Editing a nanobody against a muconolactone isomerase domain

The starting design was a nanobody set against one helix of a muconolactone isomerase domain-containing protein from Actinomycetota. All structures and binding outcomes here were predicted by computation, and none was measured.

Target: MLFFVRFDVTQPATVPNADLVETWKREAEAAIGAIEAGAVKHLWKVAGQRVVLAVVDLPTPEDLDRALGGLPIIREMGSGVRTEAVPIYEYTTFAEDLMGGVHGP

Starting nanobody: QVQLVESGGGLVQPGGSLRLSCAASRSFDSFIYMGWYRQAPGKERESVASHFSNGVIYYADSVKGRFTISRDNAKNTVYLQMNSLKPEDTAVYYCTTRRRGGRELSWGQGTQVTVSS

Co-folded model of the target and the binder:
Amino acid sequence: MLFFVRFDVTQPATVPNADLVETWKREAEAAIGAIEAGAVKHLWKVAGQRVVLAVVDLPTPEDLDRALGGLPIIREMGSGVRTEAVPIYEYTTFAEDLMGGVHGP
Amino acid sequence: QVQLVESGGGLVQPGGSLRLSCAASRSFDSFIYMGWYRQAPGKERESVASHFSNGVIYYADSVKGRFTISRDNAKNTVYLQMNSLKPEDTAVYYCTTRRRGGRELSWGQGTQVTVSS
């Protein structure tokens, strides 16, 4: 099951920039591991913004919550991280169903 | 720096089962994940299953529902239980890990799995 995930990172006023950088280094290690393992299909850093976009492949929404809860940036700076996630699937699958007479949306 | 020792490969019939083992020279707390890759002749290596230190498990779509990864922390060992094996599962299976702070993946020597009638 694919999910599109957006992470918005806000540096809390009480957190020095150096601490944010150290937390994000640990986050980057976890992210690289997830890419290598195939759990993360795409990962992009939005240029000039503290925003990361991902396509993740996990079996269930519960698995997504477990994976997100294990991320260093969420564990260490959770109050400064907003996460938005939506389930997605291949447009070509949707188009094939549509052309085959399956009604939806 | 990390030694990985695989075992449990072999020849099985389609529909058969095998259990692969990988013992690590370091505890799981030193790893981001341990897992299994495979490489069939003429193909690129692909991730099969991974067990992350935070408890997250990932499976490739081609093995979901047939393979199960597990770990024994006391033995620093991961297992891959492979059920309902298909000829398409024929490959060299590599134990793999990424160490915390490490720059490269560590690889075992590989174990051959052959699924043939």
């Amino acid at each position: 099951m694919l999910f599109f995930v957006r992470f918005d990172v806000t540096q809390p006023a009480t957190v020095p920039n150096a601490d944010l950088v150290e937390t994000w280094k640990r986050e980057a290690e976890a992210a690289i591991g997830a890419i290598e393992a195939g759990a993360v299909k795409h990962l992009w850093k939005v240029a000039g913004q503290r925003v990361v976009l991902a396509v993740v492949d996990l079996p269930t929404p519960e698995d997504l919550d477990r994976a997100l809860g294990g991320l260093p940036i969420i564990r260490e700076m959770g109050s400064g991280v907003r996460t938005e996630a939506v389930p997605i699937y291949e447009y070509t699958t949707f188009a094939e169903d549509l052309m085959g007479g399956v009604h939806g949306p | 720096q990390v030694q990985l020792v695989e075992s449990g490969g072999g020849l099985v019939q389609p529909g058969g089962s095998l259990r692969l083992s990988c013992a690590a020279s370091r505890s799981f707390d030193s790893f981001i994940y341990m897992g299994w890759y495979r490489q069939a002749p003429g193909k690129e290596r692909e991730s099969v299953a991974s067990h992350f230190s935070n408890g997250v498990i990932y499976y490739a779509d081609s093995v979901k529902g047939r393979f199960t990864i597990s770990r024994d922390n006391a033995k620093n060992t991961v297992y891959l239980q492979m059920n309902s094996l298909k000829p398409e599962d024929t490959a060299v299976y590599y134990c793999t890990t990424r160490r915390r702070g490490g720059r490269e993946l560590s690889w075992g020597q590989g174990t051959q799995v052959t699924v043939s009638s």

Numbering is sequential along each chain, without an antibody scheme. Edits always refer to the nanobody.

The target helix presented two glutamates, E29 and E36, and a patch of small residues, G33, A34 and A37. The nanobody surrounded target E36 with Y33 from CDR1, Y37 from the framework, and R98 and L105 from CDR3. In CDR2, F52 covered the small residues, while Y58 reached the loop beyond the helix and target K41. Each candidate was made from the best design so far, called the reference, and compared with it.

The first candidate, F52L, outperformed the starting design in silico and became the reference. Leucine gave up the ring's contact with target G33 but still touched A34 and A37. Nanobody S50 gained a hydrogen bond to the backbone of target A37, suggesting that a smaller side chain let CDR2 settle closer.

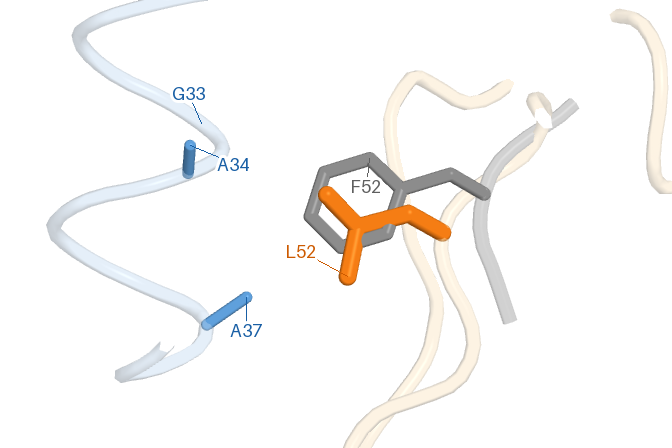
F52L beside target G33, A34 and A37, with the old side chain gray, the new one orange and target residues blue, as in the other close-ups. The close-ups each come from a single predicted structure, whose polar contacts are dashed; the text counts only contacts that most of the models share.

With R98K, predicted binding was reduced. Arginine had packed against target E36 and formed a salt bridge with it, whereas the lysine variant could not be placed reliably. Lysine keeps the charge, so arginine's reach and branched hydrogen-bonding tip probably mattered too.

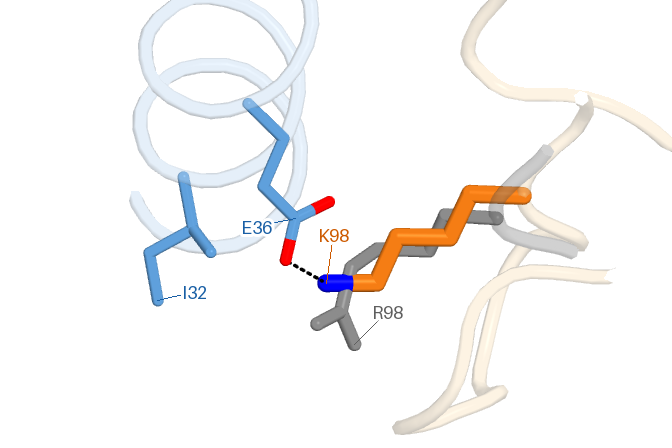
R98K near target I32 and E36.

Y33G, S50T, N54S and G102R together underperformed badly in silico, leaving the binding mode uncertain. Nanobody N54 and G102 had only grazed the target, but S50 had bonded to it, and Y33 had covered the helix and hydrogen-bonded to target E36. Losing that ring is a plausible cause, though the edits cannot be separated.

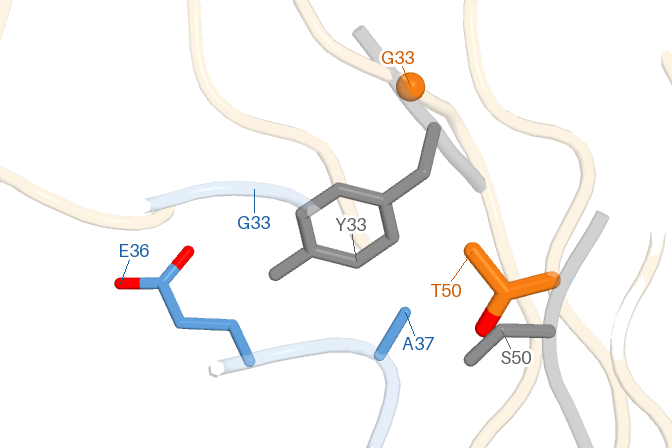
Y33G and S50T by target G33, E36 and A37.

Pairing L52Y with L105N sharply reduced predicted binding, and no dependable complex emerged. The leucines had rested on target A34 and A37 and on E36, respectively. Either a bulky ring on the alanines or a short polar group beside the glutamate might have spoiled the fit.

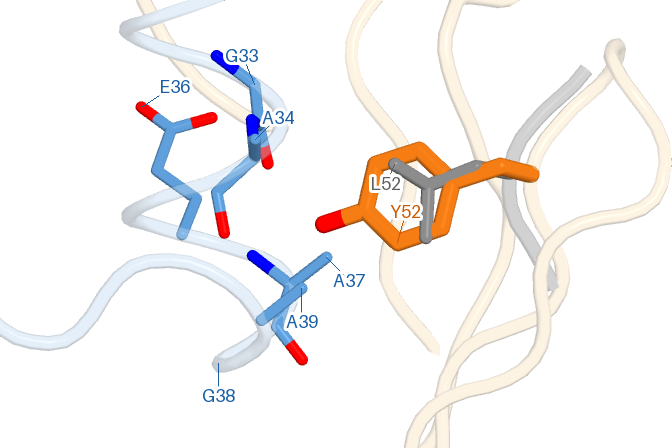
L52Y, laid onto the earlier design's pose, near target A34, A37 and A39.

Y58D fell far below the reference in silico and had no well-defined placement. Tyrosine had lain along target G38, A39 and K41 and hydrogen-bonded to the lysine. Aspartate might seem a good partner for lysine, but it probably covered too little surface and brought negative charge near target D57.

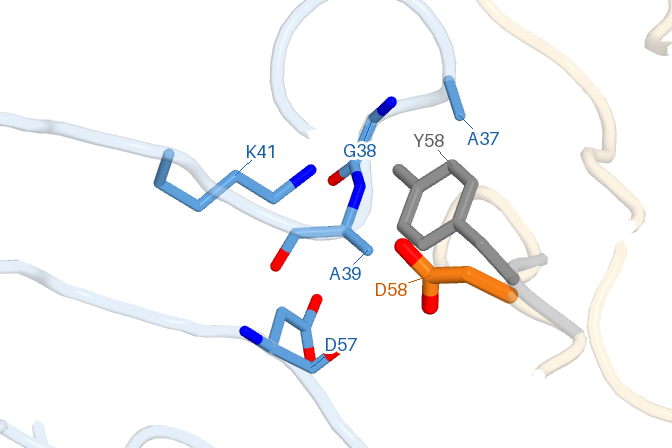
Y58D, laid onto the earlier design's pose, near target G38, A39, K41 and D57.

After L52P, predicted binding dropped steeply, and the nanobody's position became unclear. Proline lacks leucine's reach toward target A34 and A37, and its constrained backbone may have distorted CDR2.

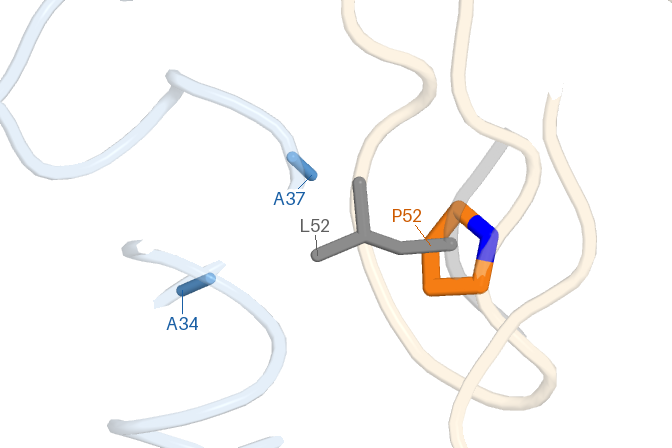
L52P opposite target A34 and A37.

F31L improved predicted binding and was carried forward. Neither side chain at this CDR1 position touched the target consistently, although nanobody Y58 gained contact with target D57. The effect may have been indirect, since the local contacts do not explain it.

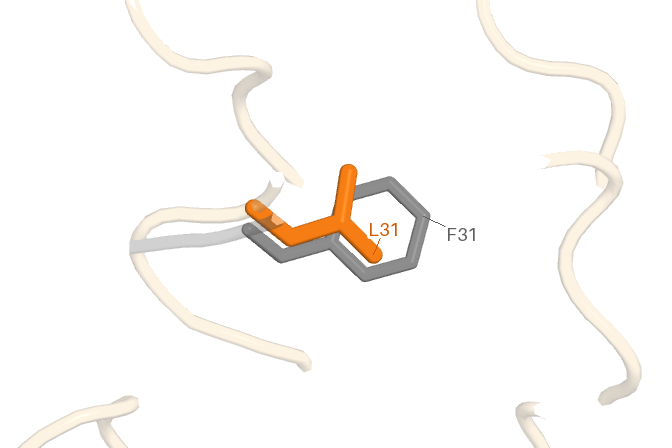
F31L, with no target residue close enough to draw.

The combination of S50P, N54R, Y58R and L105I strongly underperformed in silico, without a trustworthy pose. Proline removed the hydroxyl at a position that had bonded to the backbone of target A37, and arginine replaced the ring lying across target G38 and A39. Either could have been costly, but the other edits may also have contributed.

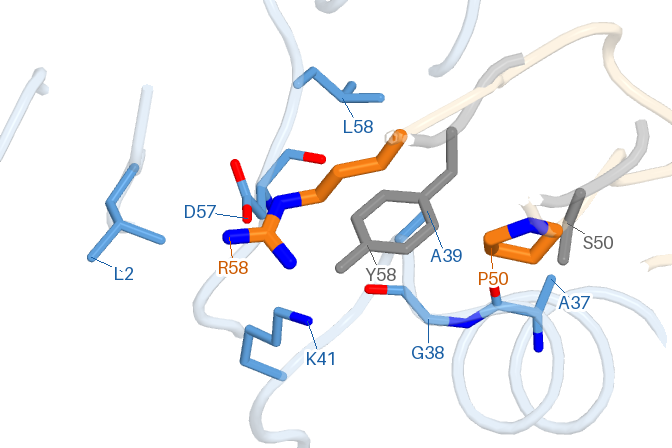
Y58R and S50P, laid onto the earlier design's pose, near target A37, G38, A39, K41 and D57.

Predicted binding was greatly reduced by Y33R, for which no convincing arrangement was found. Tyrosine had both hydrogen-bonded to target E36 and covered G33 and A37. Those small residues leave a shallow surface that probably suited a flat ring better than a flexible, charged chain.

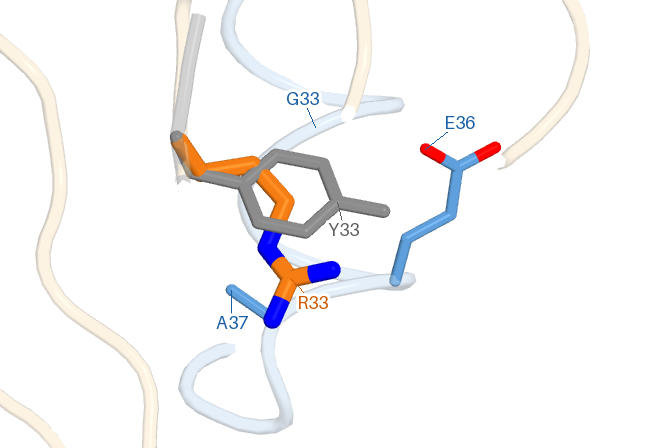
Y33R, laid onto the earlier design's pose, facing target G33, E36 and A37.

Y33K with R98I likewise performed far worse in silico and lacked a clear docking position. The pair removed both the tyrosine's hydrogen bond and the arginine's salt bridge to target E36. Moving the positive charge to nanobody position 33 apparently did not compensate.

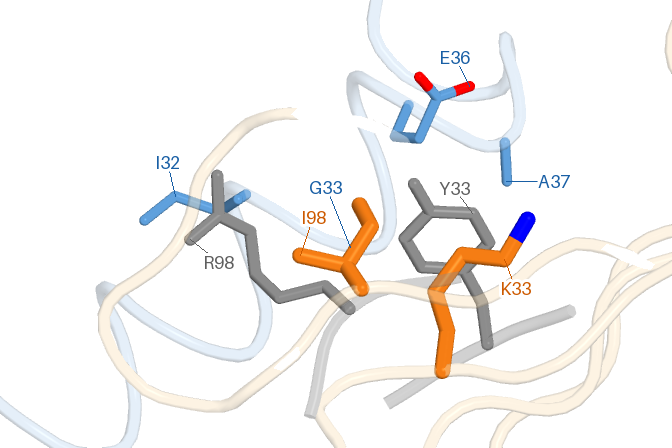
Y33K and R98I near target I32, G33, E36 and A37.

I32F and N54S jointly lowered predicted binding. Phenylalanine kept the contact with target E29 and added A30, while serine lost asparagine's faint contacts with target A67 and G70. Touching more of the helix was not enough, and which edit was responsible remained unclear.

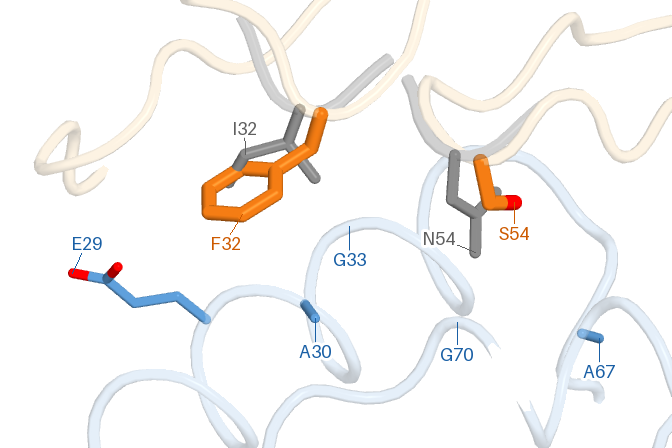
I32F and N54S with target E29, A30, G33, A67 and G70.

The candidate carrying I32L and L105R outperformed the reference in silico and replaced it. The new leucine touched target G33 as well as E29. Arginine kept the old packing at position 105 and added a salt bridge and a backbone hydrogen bond to target E36. Nanobody R98 stopped packing against that glutamate but retained its salt bridge. The added charge pairing is an attractive explanation, although neither edit was tested alone.

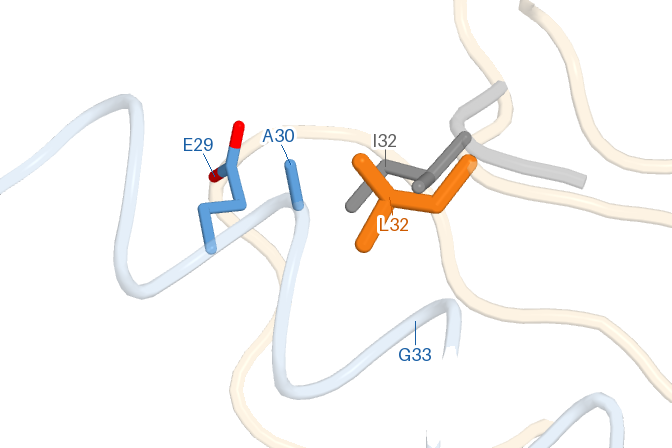
I32L beside target E29, A30 and G33.

R98M caused a large fall in predicted binding. Methionine packed against target I32 and E36 but could not form the salt bridge, and nanobody Y33 and R105 each lost a hydrogen bond to target E36. Arginine at position 98 therefore seemed to organize the surrounding network, even with R105 present.

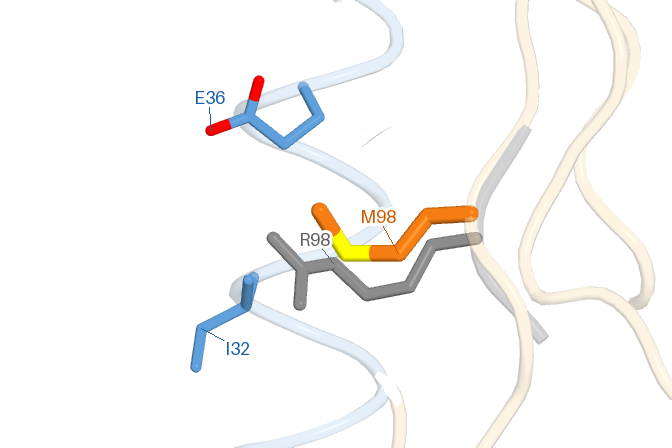
R98M next to target I32 and E36.

With L52V, N54E, I57T and G102S, predicted binding improved, and all four entered the reference. Valine held on to target A34 and A37 and added A39, while nanobody V56 gained contact with target L58. The new threonine and serine only brushed the target, and the glutamate made no lasting contact. A closer CDR2 fit may explain the gain, but no single edit can be credited.

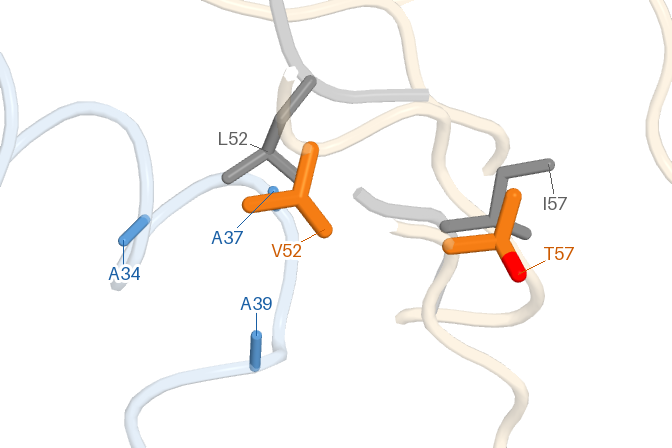
L52V and I57T with target A34, A37 and A39.

V56Y underperformed in silico. Valine had nestled against target L58, R66 and A67; tyrosine exchanged the R66 contact for A39. Nanobody V52 meanwhile lost target A37 and A39, suggesting that the larger ring displaced its neighbor.

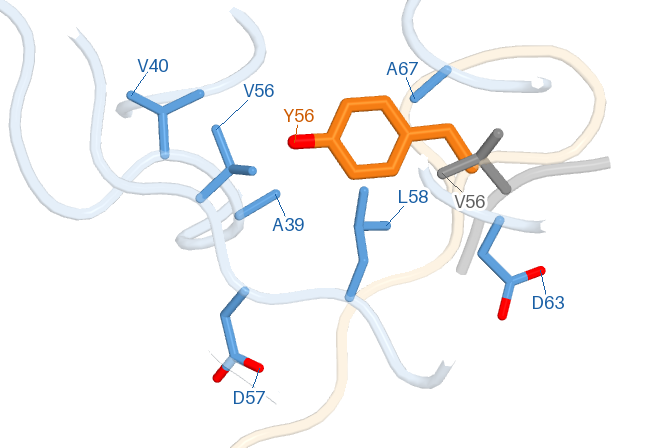
V56Y near target A39, L58 and A67.

T57E left predicted binding essentially unchanged and was not kept. Both side chains merely skimmed target L58 and P59, consistent with a peripheral position that could accept a charge.

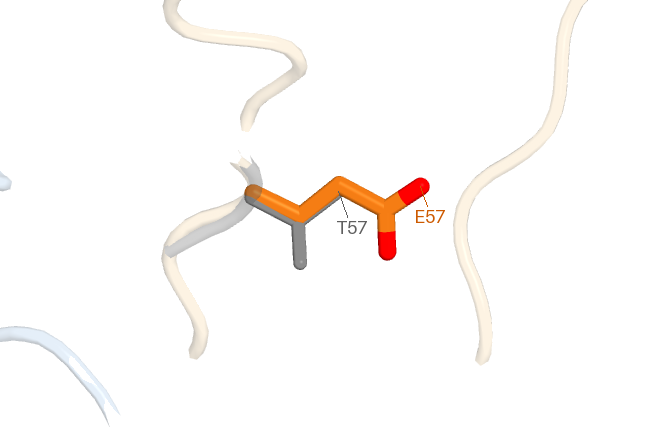
T57E, with no target residue close enough to draw.

For G101R, predicted binding was much reduced. The backbone hydrogen bond to target E29 survived, but arginine formed no salt bridge there. Nanobody V52 lost target A34 and A37, and nanobody Y37 stopped packing on target E36. Glycine may have allowed a CDR3 shape that kept the wider interface seated.

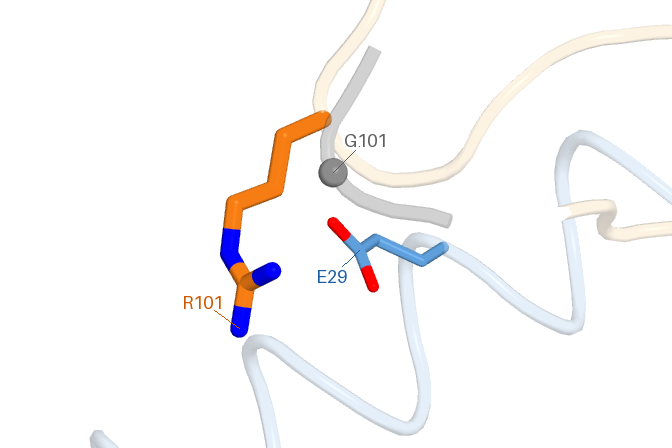
G101R beside target E29.

The best design carried F31L, I32L, F52V, N54E, I57T, G102S and L105R. It far outperformed the start in silico, with a confidently predicted interface.

Final nanobody: QVQLVESGGGLVQPGGSLRLSCAASRSFDSLLYMGWYRQAPGKERESVASHVSEGVTYYADSVKGRFTISRDNAKNTVYLQMNSLKPEDTAVYYCTTRRRGSRERSWGQGTQVTVSS

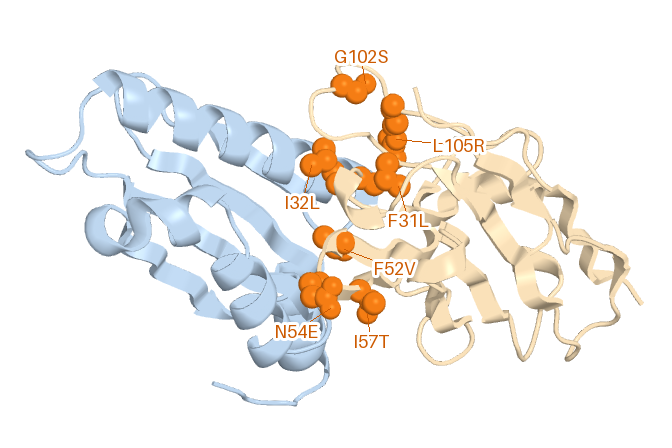
The final complex, with the target pale blue, the nanobody pale orange and side chains that differ from the start as orange spheres.

For this target, the predictions favor surrounding E36 with arginine at nanobody position 98 and tyrosines at 33 and 37. Arginine at 105 joins that network, though it was introduced only alongside leucine at 32. Along the target's small residues and adjoining surface, they favor compact aliphatic side chains at nanobody 52 and 56, serine at 50 to bond with the backbone, and tyrosine at 58 to cover the loop and reach target K41. Glycine at nanobody 101 suits the approach to target E29, while 57 appears more tolerant. The predictions argue against proline at 52, bulky rings at 52 or 56, and trading the tyrosines at 33 or 58 or the glycine at 101 for a charge merely because an opposite charge lies nearby.